Engineer: The target is a bacterial toxin: MPAKGGGVRLTPRAEADLEEIWLYSFKTWSLEQADRYHTALVEAFRDLASGRKSGRAAEVRAGMFKYPVGSHMLYYRIAETGLIVIRILHRRMDVGLHL

The starting nanobody, numbered sequentially along its chain, is: EVQLVESGGGVVQPGRSLRLSCAASGFLLHLFDMHWVRQAPGKGLEWIGNIEYNGGTNYNPSLKSLVTISRDDSTNTLYLQMNSLRAEDTAIYYCARSLFFTPPTDIGDFDYWGKGTLVTVSS

Predicted structure:
Amino acid sequence: MPAKGGGVRLTPRAEADLEEIWLYSFKTWSLEQADRYHTALVEAFRDLASGRKSGRAAEVRAGMFKYPVGSHMLYYRIAETGLIVIRILHRRMDVGLHL
Amino acid sequence: EVQLVESGGGVVQPGRSLRLSCAASGFLLHLFDMHWVRQAPGKGLEWIGNIEYNGGTNYNPSLKSLVTISRDDSTNTLYLQMNSLRAEDTAIYYCARSLFFTPPTDIGDFDYWGKGTLVTVSS
């Protein structure tokens, strides 16, 4: 049965992030773990879109929010059409002051 | 680049069955929700059903007993099985991708579409 609530869209870059995370998880651990982690990310999208969960403001951009899931940080915006996932970046990424 | 290519259409006799395929490239099919939609001549779009990233399926209630959606992750291919075909099933059949939890409300709810495959049910 389709879920009810606001839609979730990913930018092309966020789609690539999602695929790369799945492939890394599959190669590193297992199909089962890759699928489980993918589900956790998608459920976070759902929770954020419905307002059941909320991220914090991402200081780098006005109107952008961030929310942690496992080893990654979701960067997103809220639009009238629903949630827009901008990037899914590893939390330990060494970005320094140049981000 | 993302592409969706439907195949398997053609002329088929009433009462027969037909399986349509949708070959996806440029993304991993099983990570997204995928849909089948059709358009009969002179009519609007009709949603047939979907398969969600987790494998769950949902169907238009008027078609539920006549159709089955499946996928093969190893070939990155989506399928639509249609049974007991009738003249009113004559249509162009499209596969389309939506992102999660987005039932179709207009064209903006699907971000990628195939070009369609024509099914003609005729004696």
């Amino acid at each position: 049965m389709p879920a009810k609530g606001g839609g979730v869209r990913l930018t092309p870059r966020a789609e690539a992030d999602l695929e790369e995370i799945w492939l890394y998880s599959f190669k590193t651990w297992s199909l089962e773990q890759a699928d489980r982690y993918h589900t956790a990310l998608v459920e976070a999208f759902r929770d954020l879109a419905s307002g059941r969960k909320s991220g914090r403001a991402a200081e780098v951009r006005a109107g952008m929010f961030k929310y942690p899931v496992g080893s990654h940080m979701l960067y997103y915006r809220i639009a009238e059409t629903g949630l827009i996932v901008i990037r899914i970046l590893h939390r330990r990424m060494d970005v320094g002051l140049h981000l | 680049e993302v592409q969706l290519v439907e195949s398997g259409g053609g002329v088929v006799q009433p009462g027969r069955s037909l399986r349509l395929s949708c070959a996806a490239s440029g993304f991993l099919l099983h990570l997204f929700d995928m849909h089948w939609v059709r358009q009969a001549p002179g009519k609007g779009l009709e949603w047939i059903g979907n398969i969600e990233y987790n494998g769950g399926t949902n169907y238009n209630p008027s078609l539920k007993s006549l159709v089955t959606i499946s996928r093969d992750d190893s070939t990155n291919t989506l399928y639509l099985q249609m049974n007991s075909l009738r003249a009113e099933d004559t249509a162009i059949y499209y596969c389309a991708r939506s992102l999660f939890f987005t039932p179709p409300t207009d064209i903006g709810d699907f971000d990628y579409w195939g070009k369609g495959t024509l099914v003609t049910v005729s004696s």

Analyst: All structures and binding outcomes here are predicted rather than measured.

Engineer: What does Y to E at binder position 53 do?

Analyst: It is computed to be strongly unfavorable. Y53, in CDR2, rests against the target's H38, T39 and V42. Glutamate probably cannot cover that helical surface as a ring does, and the variant has no reliable pose.

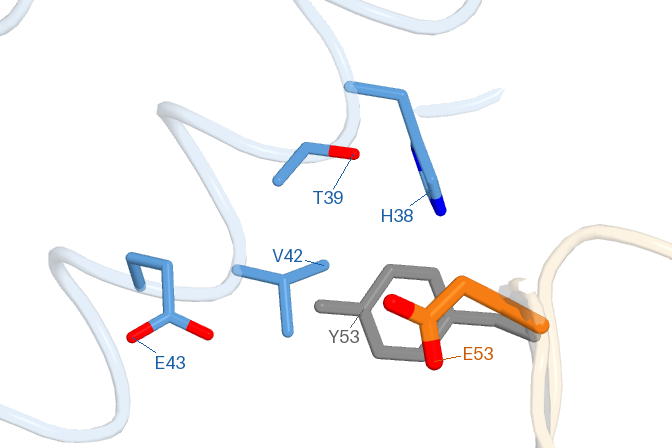
Y to E at position 53, overlaid on the earlier pose near H38, T39 and V42, with the old side chain gray, the new orange and target residues blue. Throughout, dashed lines are the polar contacts of just the one model drawn; the discussion ignores those that don't recur across predictions.

Engineer: And F to Y at position 100, in CDR3?

Analyst: That variant is inferior by the score. F100 lies against the target's V42 and F45. A hydroxyl may be unwelcome in this nonpolar patch, though the tyrosine's placement is uncertain.

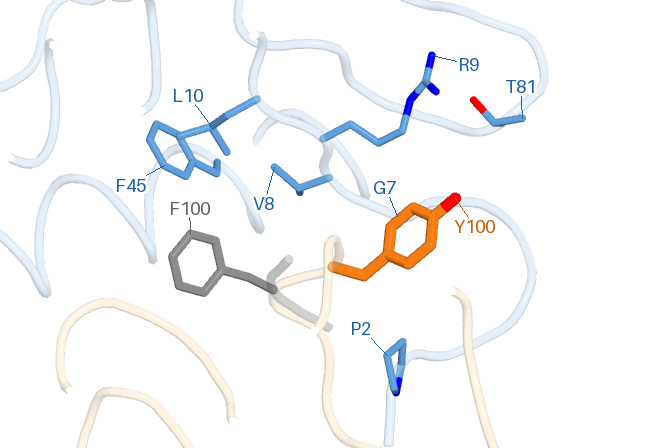
F to Y at position 100, near target V8, L10 and F45.

Engineer: What about E to D at position 52 with T to S at position 57?

Analyst: The pair is expected to hurt. Neither original CDR2 residue touches the target consistently, and the variant's pose is unresolved, so contacts don't explain it.

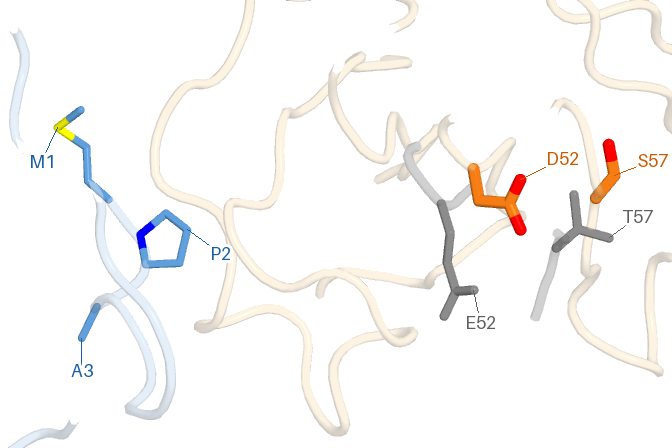
E to D at position 52 and T to S at position 57, with target M1, P2 and A3.

Engineer: How does H to F at position 30 fare?

Analyst: It is computed to be unfavorable. H30, in CDR1, leans on the target's W22. Phenylalanine keeps a ring but cannot hydrogen bond through its side chain, which may matter, although the new pose is unclear.

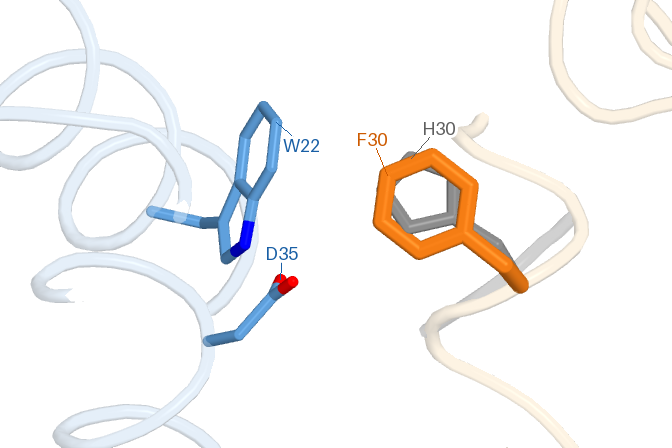
H to F at position 30, near target W22 and D35.

Engineer: And E to D at position 52 alone?

Analyst: That variant is much less likely to bind, by the model, and has no dependable pose. E52 has no lasting contact with the target, so its extra length might instead support the binder's own loops.

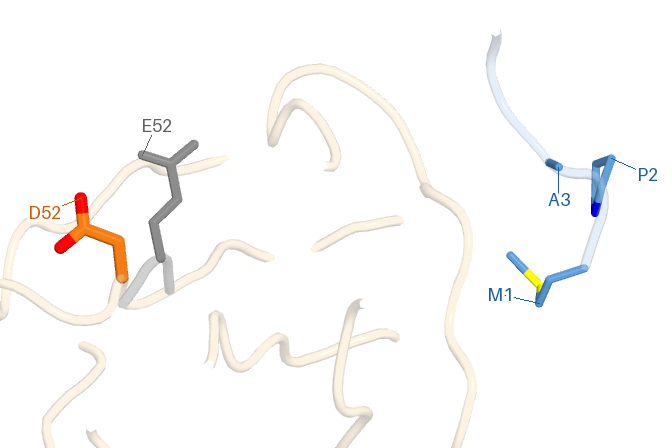
E to D at position 52, with target M1, P2 and A3.

Engineer: What about F to A at position 32 plus Y to H at position 53?

Analyst: Together they are expected to hurt badly. F32, in CDR1, meets the target's E15, while Y53 covers H38, T39 and V42. Both side chains shrink and probably lose packing, but their effects cannot be separated.

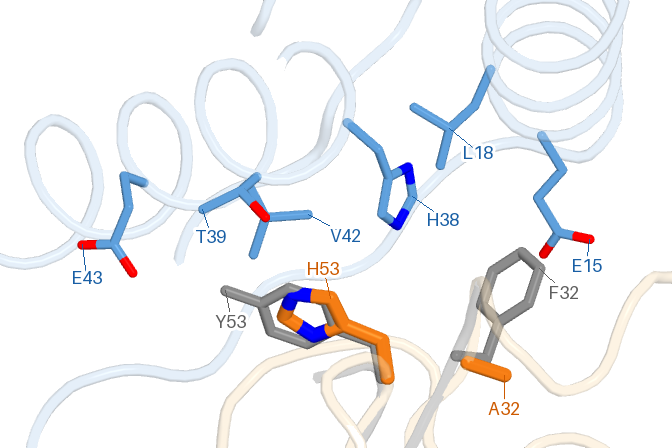
F to A at position 32 and Y to H at position 53, overlaid on the earlier pose near target E15, H38 and V42.

Engineer: And E to R at position 52 with F to Y at position 101?

Analyst: The variant is far inferior by the score, with no settled pose. F101, in CDR3, contacts the target's V42 and R46. The added hydroxyl, the reversed charge at 52, or both could be responsible.

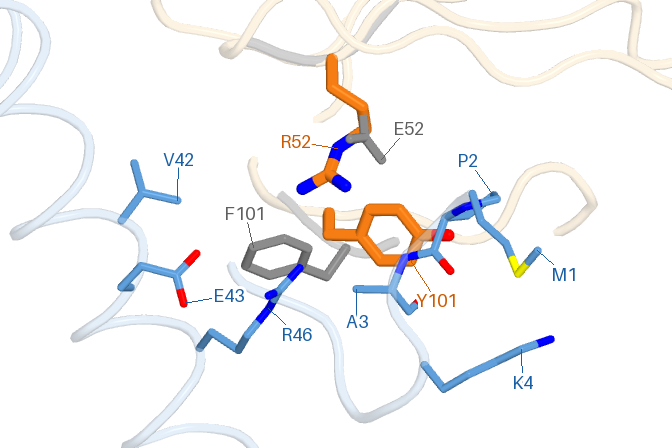
E to R at position 52 and F to Y at position 101, overlaid on the earlier pose near target A3, V42 and R46.

Engineer: What does D to Y at position 109 do?

Analyst: It is computed to be favorable, and this variant becomes the working design. D109, in CDR3, forms a salt bridge with the target's R9, whereas tyrosine only grazes G6. Those contacts don't account for the gain.

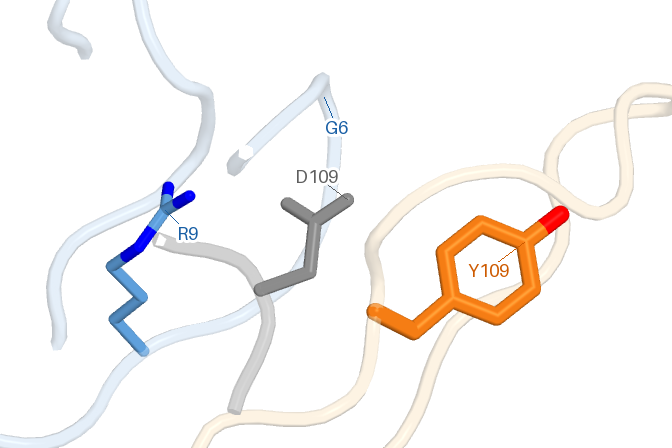
D to Y at position 109, near target G6 and R9.

Engineer: On that background, what about Y to N at position 53?

Analyst: Binding is much less likely, by the model, and the pose is uncertain. Neutral asparagine fares poorly just as glutamate does, suggesting that the problem is losing the ring against the target's H38, T39 and V42.

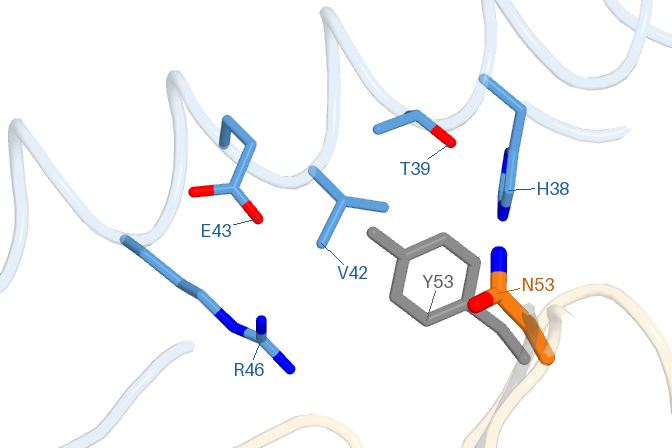
Y to N at position 53, overlaid on the earlier pose near target H38, T39 and V42.

Engineer: And F to W at position 101?

Analyst: It is expected to hurt. In the working design F101 sits against the target's G7, and so does tryptophan, while the binder's F100 gains contact with target L18. The contacts leave the decline unexplained.

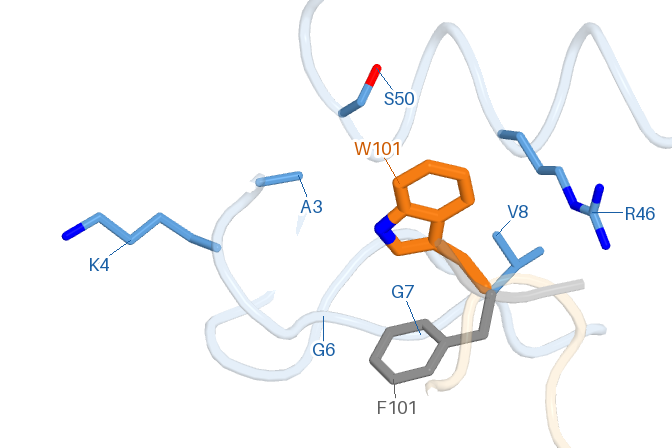
F to W at position 101, near target G7, V8 and R46.

Engineer: What about L to V at position 31 with G to L at position 108?

Analyst: The combination is computed to be highly unfavorable. L31, in CDR1, nestles among the target's E19, W22 and H38, with a backbone hydrogen bond to H38. G108 has no regular partner on the target. Valine may fit poorly, or leucine may strain CDR3.

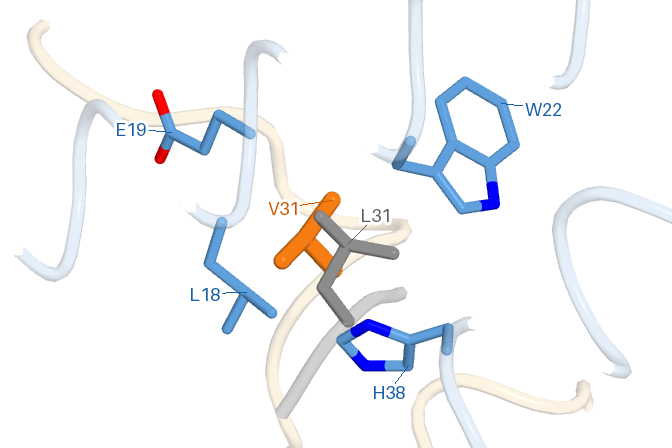
L to V at position 31, near target E19, W22 and H38.

Engineer: And R to Y at position 97 with P to A at position 103?

Analyst: By the score, that is far inferior. Tyrosine cannot keep R97's salt bridge to the target's E15. P103 doesn't consistently touch the target but may shape CDR3, so either change could contribute.

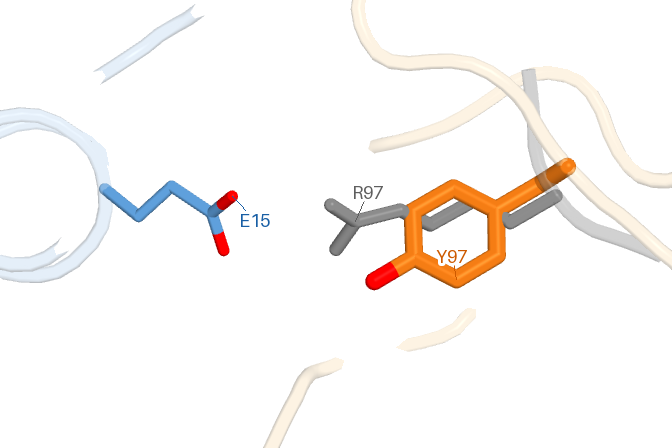
R to Y at position 97, overlaid on the earlier pose near target E15.

Engineer: How about F to T at position 32?

Analyst: It is expected to hurt considerably. F32 now rests on the target's L18. Threonine is probably too short to reach that leucine, though the variant cannot be placed reliably.

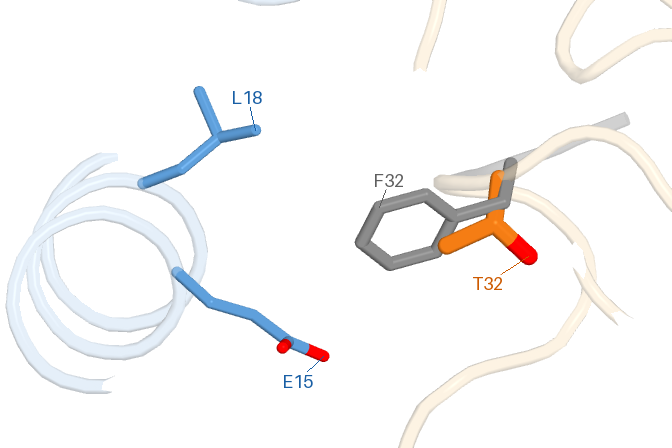
F to T at position 32, near target E15 and L18.

Engineer: And T to Q at position 102, in CDR3?

Analyst: The variant is less likely to bind, by the model. T102 has no persistent contact, glutamine just brushes the target's A3, and the binder's Y53 gains a hydrogen bond to target E43. None of that explains the loss.

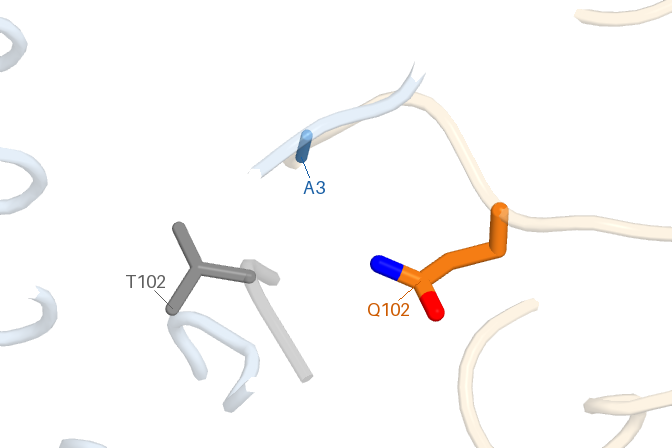
T to Q at position 102, with the old binder overlaid on the new pose near target A3.

Engineer: What does L to Y at position 31 do?

Analyst: It is computed to be very unfavorable, leaving no trustworthy pose. Tyrosine may be too bulky for the space leucine fills among the target's E19, W22 and H38.

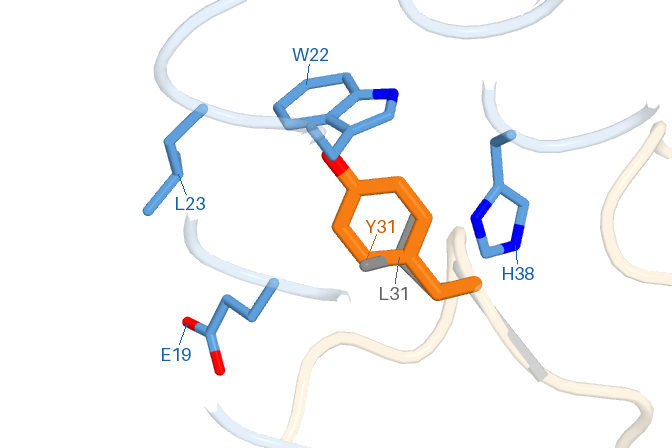
L to Y at position 31, overlaid on the earlier pose near target E19, W22 and H38.

Engineer: And L to T at position 31?

Analyst: That is also far inferior by the score. Smaller, polar threonine probably loses leucine's packing against the same three residues. With larger and smaller replacements both faring badly, the site seems to prefer leucine's shape.

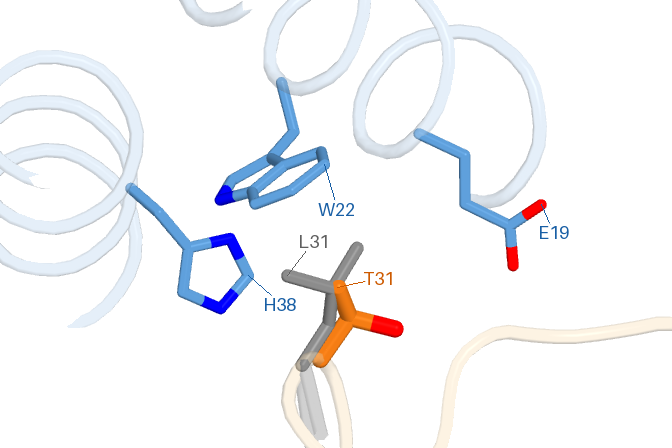
L to T at position 31, near target E19, W22 and H38.

Engineer: What about L to I at position 28 with T to V at position 102?

Analyst: The pair is expected to help greatly, and both enter the working design. I28, in CDR1, keeps leucine's packing against the target's E19, W22 and L23 and adds a backbone hydrogen bond to E19. V102 skims target G6 and G7.

The binder's H30 now touches and hydrogen bonds to target D35, and F32 reaches target E19, while Y53 loses target H38 and L99 loses target V8. CDR1 may be seated more snugly, but neither change can be credited alone.

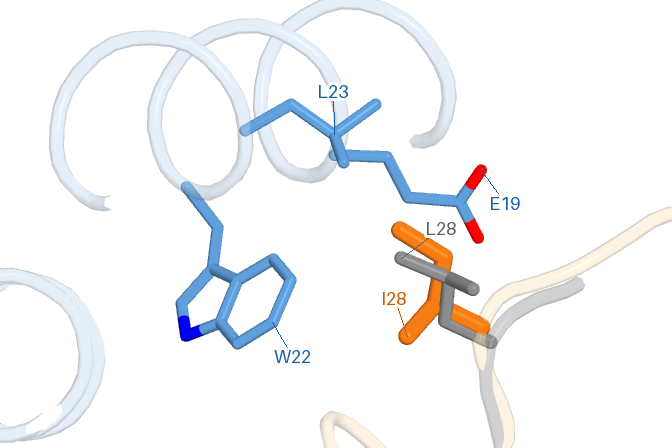
L to I at position 28, near target E19, W22 and L23.

Engineer: And F to R at position 32?

Analyst: That variant is superior by the score and becomes the working design. Phenylalanine's packing against the target's E15, L18 and E19 gives way to a salt bridge with E15, and the binder's H30 loses its packing against target D35. Arginine's reach and positive charge plausibly suit this acidic patch, and alanine and threonine offer neither.

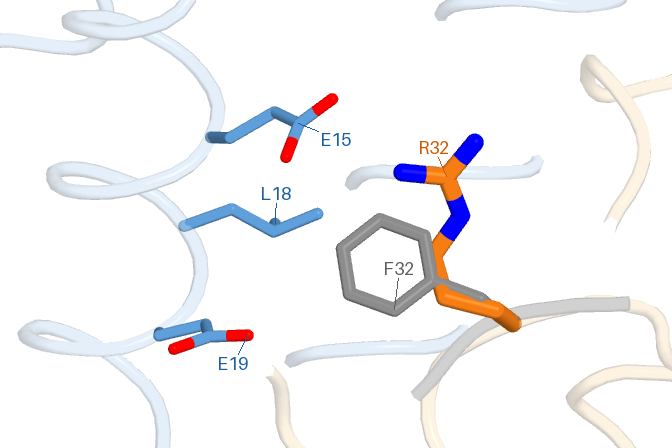
F to R at position 32, near target E15, L18 and E19.

Engineer: Which design is best overall?

Analyst: The one carrying I28, R32, V102 and Y109, which is far more likely to bind than the start, by the model: EVQLVESGGGVVQPGRSLRLSCAASGFILHLRDMHWVRQAPGKGLEWIGNIEYNGGTNYNPSLKSLVTISRDDSTNTLYLQMNSLRAEDTAIYYCARSLFFVPPTDIGYFDYWGKGTLVTVSS

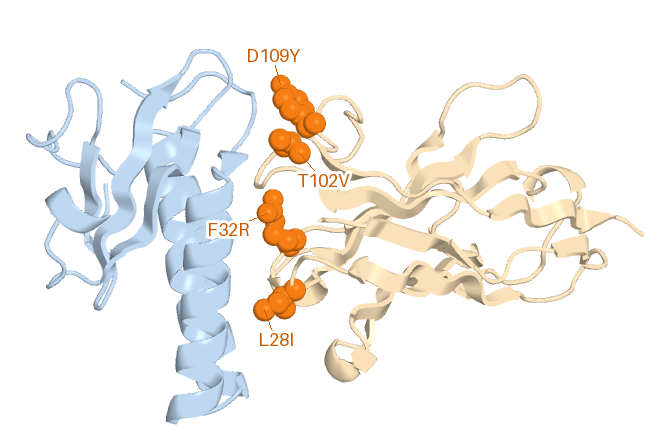
The final complex, with the target pale blue, the binder pale orange and the side chains that differ from the start as orange spheres.

Engineer: What does this target want from a binder?

Analyst: The predictions favor aliphatic side chains around the target's E19 and W22, supplied by I28 and L31, with H30 bridging target W22 and D35. They favor positive charge at the target's E15, from R32 and R97.

Around the target's V42 and F45, they favor aromatic rings: tyrosine at 53, which also hydrogen bonds to target E43, and phenylalanine at 100 and 101. CDR3 also meets the target's strand, with L99 against R9 and F100 pairing backbones with V8. At 109, tyrosine is preferred to aspartate.

They argue against small polar residues at 32 or 53, replacing L31, phenylalanine at 30, and enlarging the rings at 100 or 101. Aspartate at 52 and glutamine at 102 are also disfavored, even though those positions hardly touch the target.